# Design review: a minibinder for a Rummeliibacillus Tubby C-terminal domain-containing protein

The starting design is a helical minibinder of 82 residues that sits mainly against loops of its target, a Tubby C-terminal domain-containing protein from Rummeliibacillus. All structures and binding effects described here are predicted by computation, and none has been measured.

Target sequence: MKRYLYTHPNTINDTQAFTVRNEQEQALFTCQRDYGNRVKQALDRLLENKYFLTYKAYDKDQQPLFTCKKISRKGKIHFEAIDEKTKEKYTIGYDGWQRLIPDLVITNNDFVMKIHKEMEDWSTFEEDDRVIAKWKASLVDDVFQMELKISEEARIQNPAFYTVISQCVLYIGG

Starting binder sequence: GKKIKISREELEKRLDKLEKELKKNGLSPRTTRFVMDAIREAVKDGGVDIKLVNKLRKYIELFGLPKLLKKVDKLFKEILEQ

Predicted starting complex, target first:
Amino acid sequence: MKRYLYTHPNTINDTQAFTVRNEQEQALFTCQRDYGNRVKQALDRLLENKYFLTYKAYDKDQQPLFTCKKISRKGKIHFEAIDEKTKEKYTIGYDGWQRLIPDLVITNNDFVMKIHKEMEDWSTFEEDDRVIAKWKASLVDDVFQMELKISEEARIQNPAFYTVISQCVLYIGG
Amino acid sequence: GKKIKISREELEKRLDKLEKELKKNGLSPRTTRFVMDAIREAVKDGGVDIKLVNKLRKYIELFGLPKLLKKVDKLFKEILEQ
């Protein structure tokens, strides 16, 4: 598996960009929470900082790579991830009943990928019951250090896809 | 640290009940084990190790689990205020 590392922001509403690095410590891309404007940010403080939930990834030239956004429409909550180069769109929704830690599913046409979250162990992205990517949060000196691993057999090799989705769904639970 | 106000037997009953509730509410075996091991370690010496409780709370907050956080906070409030 290919390995990627980043330091998690201290709070959910932190908009400071964090850098995703490979195991040779080379900076690959940045990721950050984006409210779009200050009005949404101010309103979100009244809404537990979870209503306008968007993460964006940018390459070294600050060109957009991926965006994942929480969508609230007609009382249904889901997420949409967009490849900013191809404009390909992925939908992330709940897989079954909402529990303390919900299972999630990513879809795009015939593409199906499941997300299983674990608190102090590997959370997984799965295709056909096979782990094709996984991420883990480890608390080190009061800061969460994040590790992402992607199988060489994964259909999607871009770590920005997994990063923006994992950030959006990290805070979703009971 | 603050001292636990209930008997060891009553504490274990409450911990067992919480563990069953977590499993019933769809928490995985690994995450349930992590949460319960952290709680048991925090209370093993007859008081509450605040550093271990705060560590557990940080994980719960990172994963956006407000119902779990309330259950854990309620447990510690009740065992300390009896």

The binder's second and third helices flank the target loop running from Lys117 to Asp121. Binder residues Ser28, Arg30 and Thr31 make polar contacts there, while Phe34, Tyr59, Ile60 and Phe63 gather around target Met119. The third helix also covers the target's strand residues Leu139 and Phe144. Elsewhere, binder Asn25 and Leu27 meet target Leu100, and the binder stretch from Leu65 to Lys67 lies along the target's terminal Gly173 and Gly174.

Each variant is compared with the parent sequence, meaning the best design up to that point.

## 1. Pro66His

Pro66His leaves the modelled interaction about the same. In the binder's fourth helix, proline rests on target Gly174, whereas histidine lies against target Glu48. Binder Leu65 and Leu68 pick up contacts with Gly174, which may offset the one given up. The starting design remains the parent sequence.

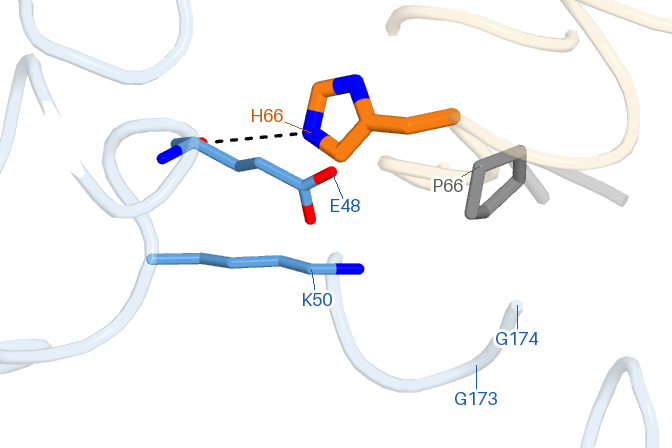
Pro66His, with the old side chain in gray, the new one in orange, and target Glu48, Lys50, Gly173 and Gly174 in blue. The close-ups each come from a single predicted structure, whose polar contacts are dashed; a bond that most other predictions lack is treated as absent in the text.

## 2. Lys67Asn

With Lys67Asn, the modelled interaction is essentially unchanged. Both residues touch target Gly174 and form a backbone-to-backbone hydrogen bond with it. That bond needs no particular side chain, which probably explains why this fourth-helix position can lose length and charge. The replacement is not kept.

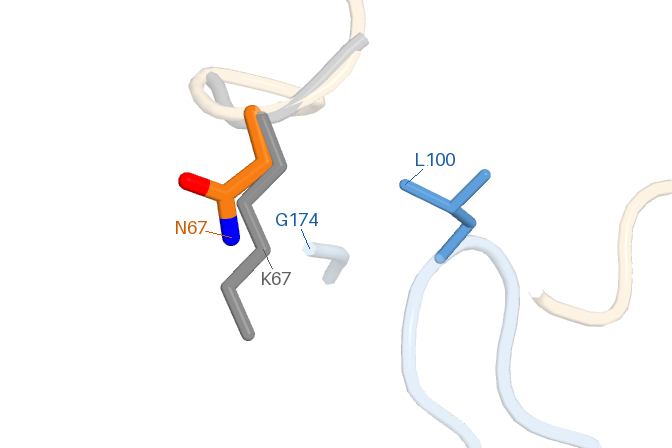
Lys67Asn beside target Leu100 and Gly174.

## 3. Ile60Thr

Ile60Thr makes no appreciable difference to the modelled interaction. Isoleucine in the third helix leans on target Met119, and the smaller, more polar threonine only grazes it. This contact appears dispensable, perhaps because other binder side chains also cover the methionine. The parent sequence keeps Ile60.

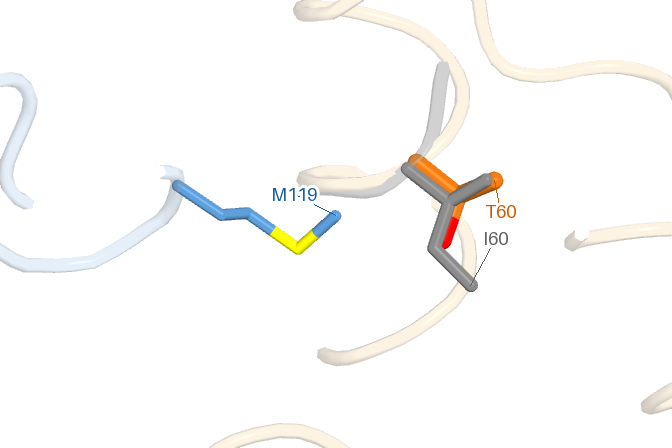
Ile60Thr with target Met119.

## 4. Phe34His

The modelled interaction gets weaker with Phe34His. From the second helix, phenylalanine spans target Met119 and Glu120, but histidine retains only Glu120. Its smaller, more polar ring is probably a poorer partner for the nonpolar methionine side chain, and Phe34 stays.

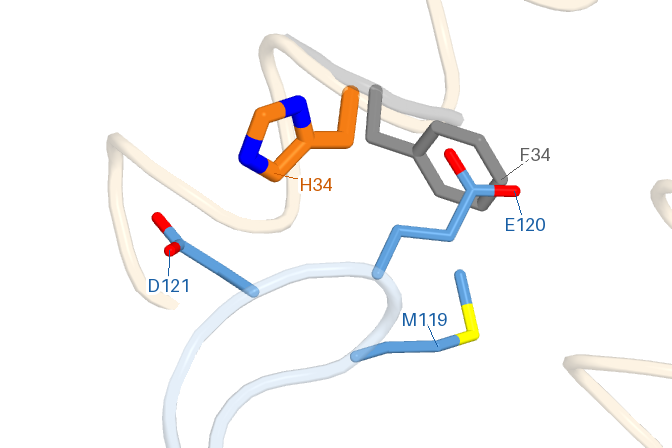
Phe34His near target Met119, Glu120 and Asp121.

## 5. Arg30His

Arg30His makes the modelled interaction much weaker. Arginine reaches from the second helix to form a salt bridge with target Asp121. Histidine, shorter and usually neutral, merely rests against Asp121 and hydrogen bonds to the backbone of target Glu120.

Farther away, binder Lys58 loses target Leu139 and Phe144, and binder Leu62 loses target His8. New hydrogen bonds from the binder backbone to target Lys117 and Ile172 do not compensate. The charge pair may therefore help seat the wider interface. Arg30 is retained.

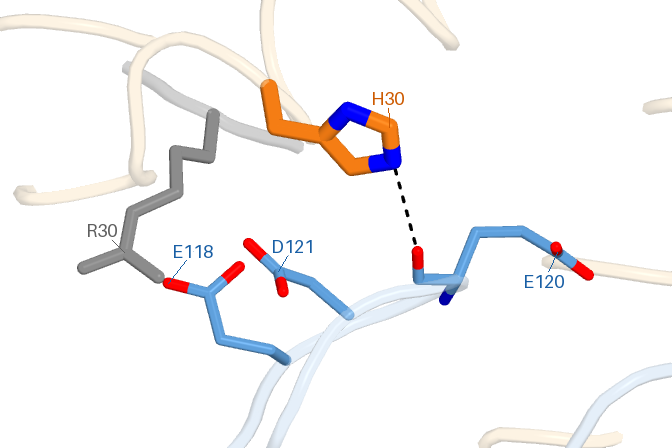
Arg30His with target Glu118, Glu120 and Asp121.

## 6. Thr31Met

Thr31Met weakens the modelled interaction. Threonine, in the second helix, hydrogen bonds to target Glu118 and to the backbone of target Met119. Methionine lies against these residues and target Ile101 but makes neither bond, and binder Ile60 loses contact with Met119. Nonpolar bulk seems a poor exchange for a well-placed hydroxyl, so the parent sequence stands.

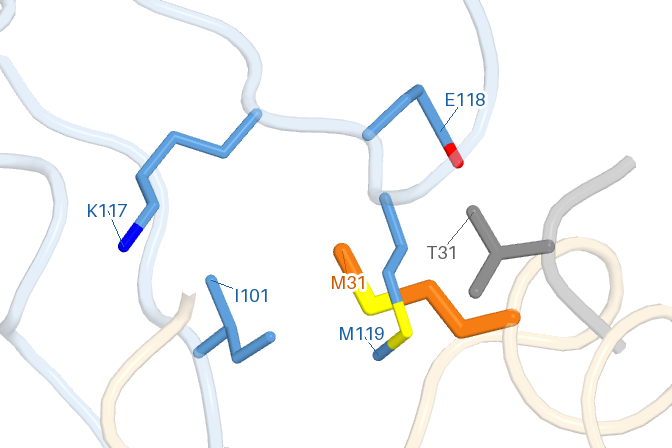
Thr31Met among target Ile101, Lys117, Glu118 and Met119.

## 7. Phe63Ile

The modelled interaction becomes far weaker with Phe63Ile. The third-helix phenylalanine nestles among target Lys117, Glu118, Met119 and Leu170. The variant cannot be placed reliably on the target, so its contacts are unknown. A short, branched side chain plausibly fails to fill the space of a flat ring. Phe63 remains.

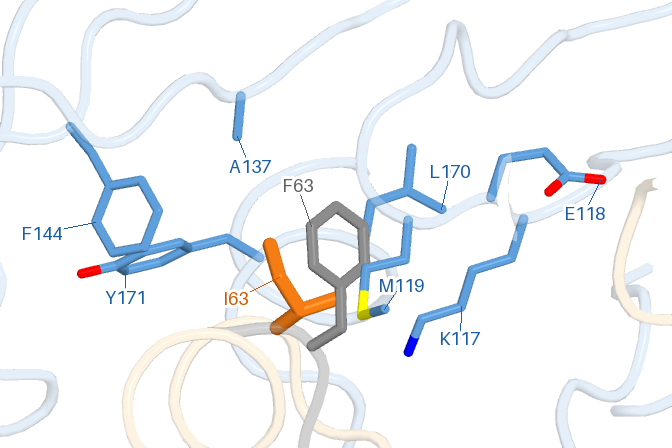
Phe63Ile with surrounding target residues, including Lys117, Glu118, Met119 and Leu170.

## 8. Phe63Met

Phe63Met also weakens the modelled interaction greatly, and again no trustworthy arrangement of the complex emerges. Methionine is flexible and unbranched, so branching alone is unlikely to explain the isoleucine result. Together these variants suggest that the site between target Met119 and Leu170 needs the ring's size and shape as well as its hydrophobicity. The replacement is dropped.

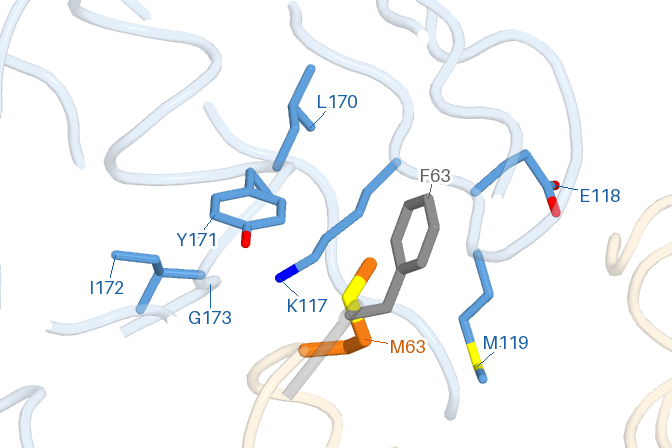
Phe63Met with target Lys117 to Met119 and Leu170 to Gly173.

## 9. Pro66Thr

With Pro66Thr, the modelled interaction holds roughly steady. Like histidine at this position, threonine trades target Gly174 for Glu48, while binder Leu68 gains a backbone hydrogen bond with Gly174. The rigid proline ring appears unnecessary, but removing it brings no predicted benefit, and Pro66 stays.

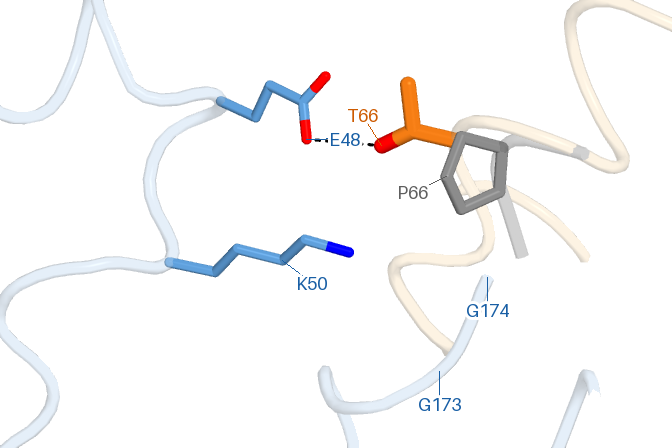
Pro66Thr near target Glu48, Lys50, Gly173 and Gly174.

## 10. Lys58Ala

The modelled interaction gets stronger with Lys58Ala. Lysine in the third helix lies across target Leu139 and Phe144, while alanine touches only Phe144, so the contacts alone do not explain the gain. Alanine favors helices, and it may also spare the cost of holding a flexible, charged side chain against a hydrophobic patch. This variant becomes the parent sequence.

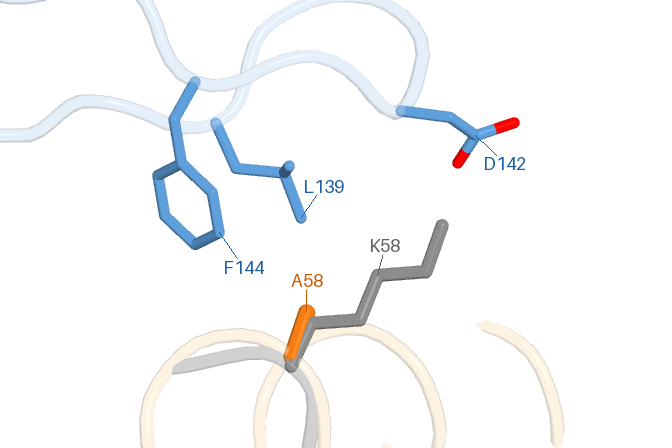
Lys58Ala beside target Leu139, Asp142 and Phe144.

## 11. Thr31Ser

Thr31Ser, added to Lys58Ala, strengthens the modelled interaction. Serine preserves threonine's hydrogen bonds to target Glu118 and the Met119 backbone, and its own backbone now bonds to Glu118 too. Binder Val35 reaches target Met119, binder Ala58 meets target Leu139, and binder Lys55 forms a salt bridge with target Glu120.

In exchange, binder Ile60 loses Met119, and target Gly174 loses its contact with binder Pro66 and its hydrogen bond with binder Lys67. Removing a methyl group while keeping the hydroxyl may let the helices settle more favorably around the target loop. The parent sequence now carries Thr31Ser + Lys58Ala.

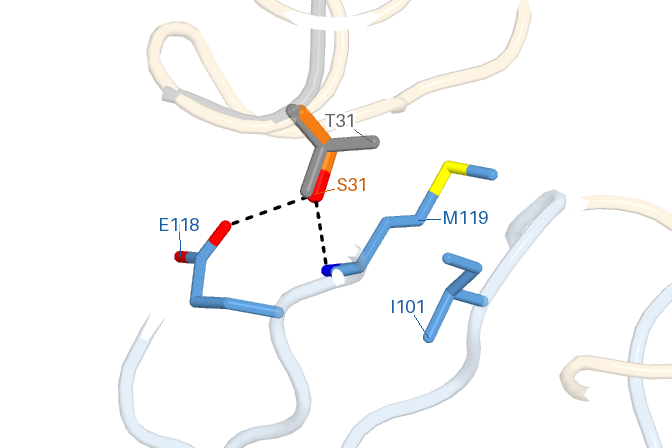
Thr31Ser with target Ile101, Glu118 and Met119.

## 12. Ser31Tyr

Ser31Tyr leaves the modelled interaction much weaker. Tyrosine presses against target Glu118, Met119 and Ile172 without serine's hydrogen bonds, and the binder shifts on the target. Binder Asn25 and Leu27 come away from target Leu100, and new contacts, including a salt bridge from binder Arg30 to target Asp103, do not make up the loss. As with methionine, the side chain is probably too large, and its hydroxyl sits too far out to stand in for serine's. Ser31 is kept.

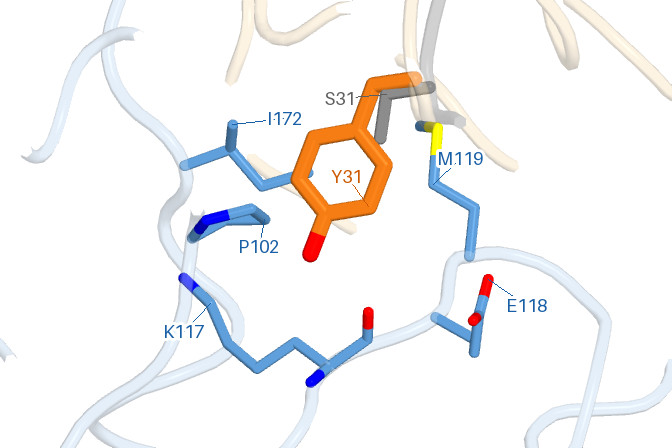
Ser31Tyr, with the old binder laid onto the new pose, near target Pro102, Lys117, Glu118, Met119 and Ile172.

## 13. Leu65Ala

Leu65Ala has little effect on the modelled interaction. In the parent sequence, this loop leucine touches target Leu100, Ile101, Met119 and Gly173, of which alanine keeps only Gly173. Binder Ala58 also loses target Leu139. However, binder Pro66 and Lys67 regain contacts with target Gly174, possibly balancing the lost hydrophobic packing. The replacement is not carried forward.

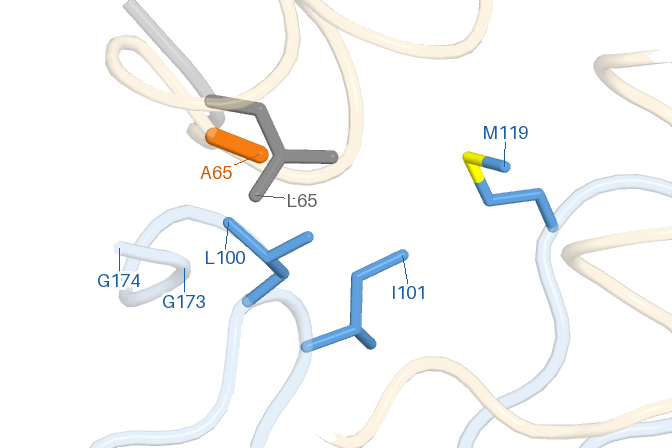
Leu65Ala among target Leu100, Ile101, Met119, Gly173 and Gly174.

## 14. Phe34Tyr

The modelled interaction is about as strong with Phe34Tyr as without it. Tyrosine covers target Met119 and Glu120 just as phenylalanine does, and its hydroxyl adds no bond to the target. Set beside the histidine variant, this suggests that what matters is a six-membered aromatic ring reaching Met119. The parent sequence retains Phe34.

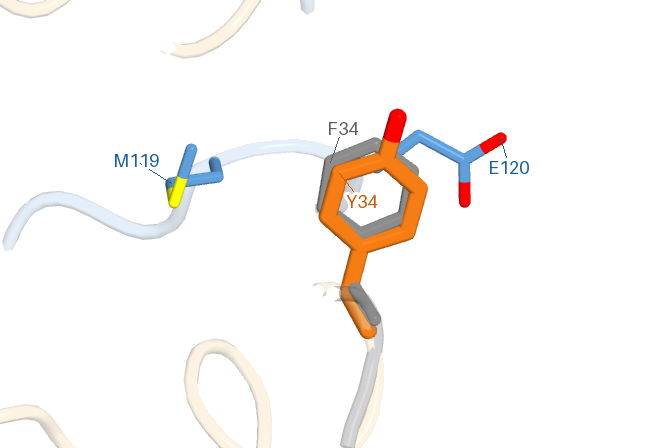
Phe34Tyr against target Met119 and Glu120.

## 15. Glu61Gln

Glu61Gln leaves the modelled interaction much as it was. This third-helix glutamate only brushes target Tyr171, and glutamine makes no consistent contact with the target. The charge is probably too peripheral to matter, and Glu61 stays.

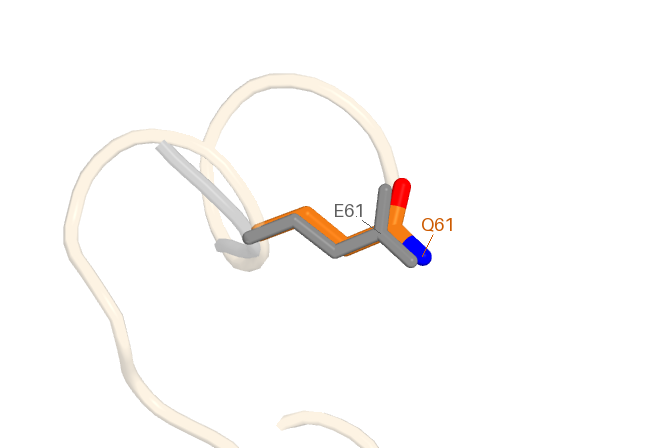
Glu61Gln, with no target residue close enough to be drawn.

## 16. Pro66His

Pro66His, now on the Thr31Ser + Lys58Ala parent sequence, again produces no real change in the modelled interaction. Proline here only skims target Lys50 and Gly174. Histidine contacts target Glu48 and makes a backbone hydrogen bond with Gly174, while binder Gly64 loses its backbone bond with target Gly173. These changes appear to cancel, and the replacement is not adopted.

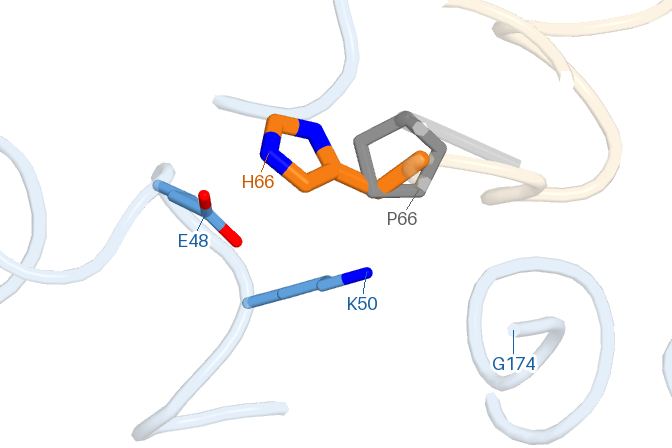
Pro66His beside target Glu48, Lys50 and Gly174.

## The resulting design and what the target favors

The best design overall is Thr31Ser + Lys58Ala. Its modelled interaction is much stronger than that of the starting design, and its interface is predicted with confidence.

Final binder sequence: GKKIKISREELEKRLDKLEKELKKNGLSPRSTRFVMDAIREAVKDGGVDIKLVNKLRAYIELFGLPKLLKKVDKLFKEILEQ

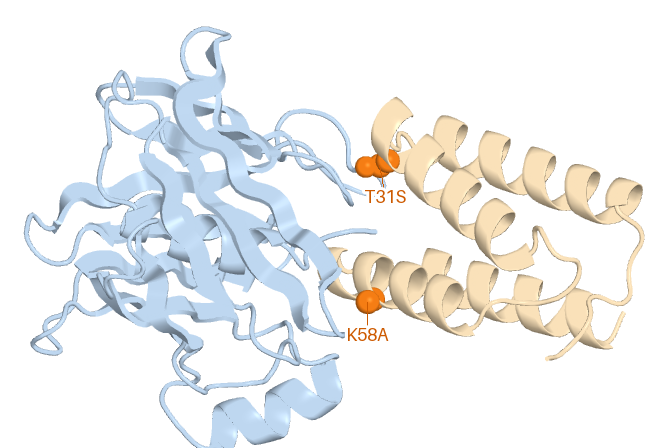
The whole final complex, with the target in pale blue, the binder in pale orange and the side chains that differ from the start as orange spheres.

The predictions favor a binder that surrounds target Met119 with aromatic rings and offers polar partners to the acidic residues beside it. On the binder, that means phenylalanine at 63, phenylalanine or tyrosine at 34, and arginine at 30, which pairs with target Glu118 and Asp121 in the final design. Position 31 does best with a small hydroxyl side chain, serine ahead of threonine, and alanine is preferred to lysine at 58, opposite target Leu139 and Phe144. Binder Asn25, Leu27, Ser28, Tyr59 and Leu62 contact the target in both the starting and final designs, but their preferences are untested.

Binder positions 60, 61 and 65 to 67 tolerate the replacements tried, without predicted gain. The predictions argue against histidine at 30 or 34, bulky side chains at 31, and exchanging the ring at 63 for an aliphatic side chain.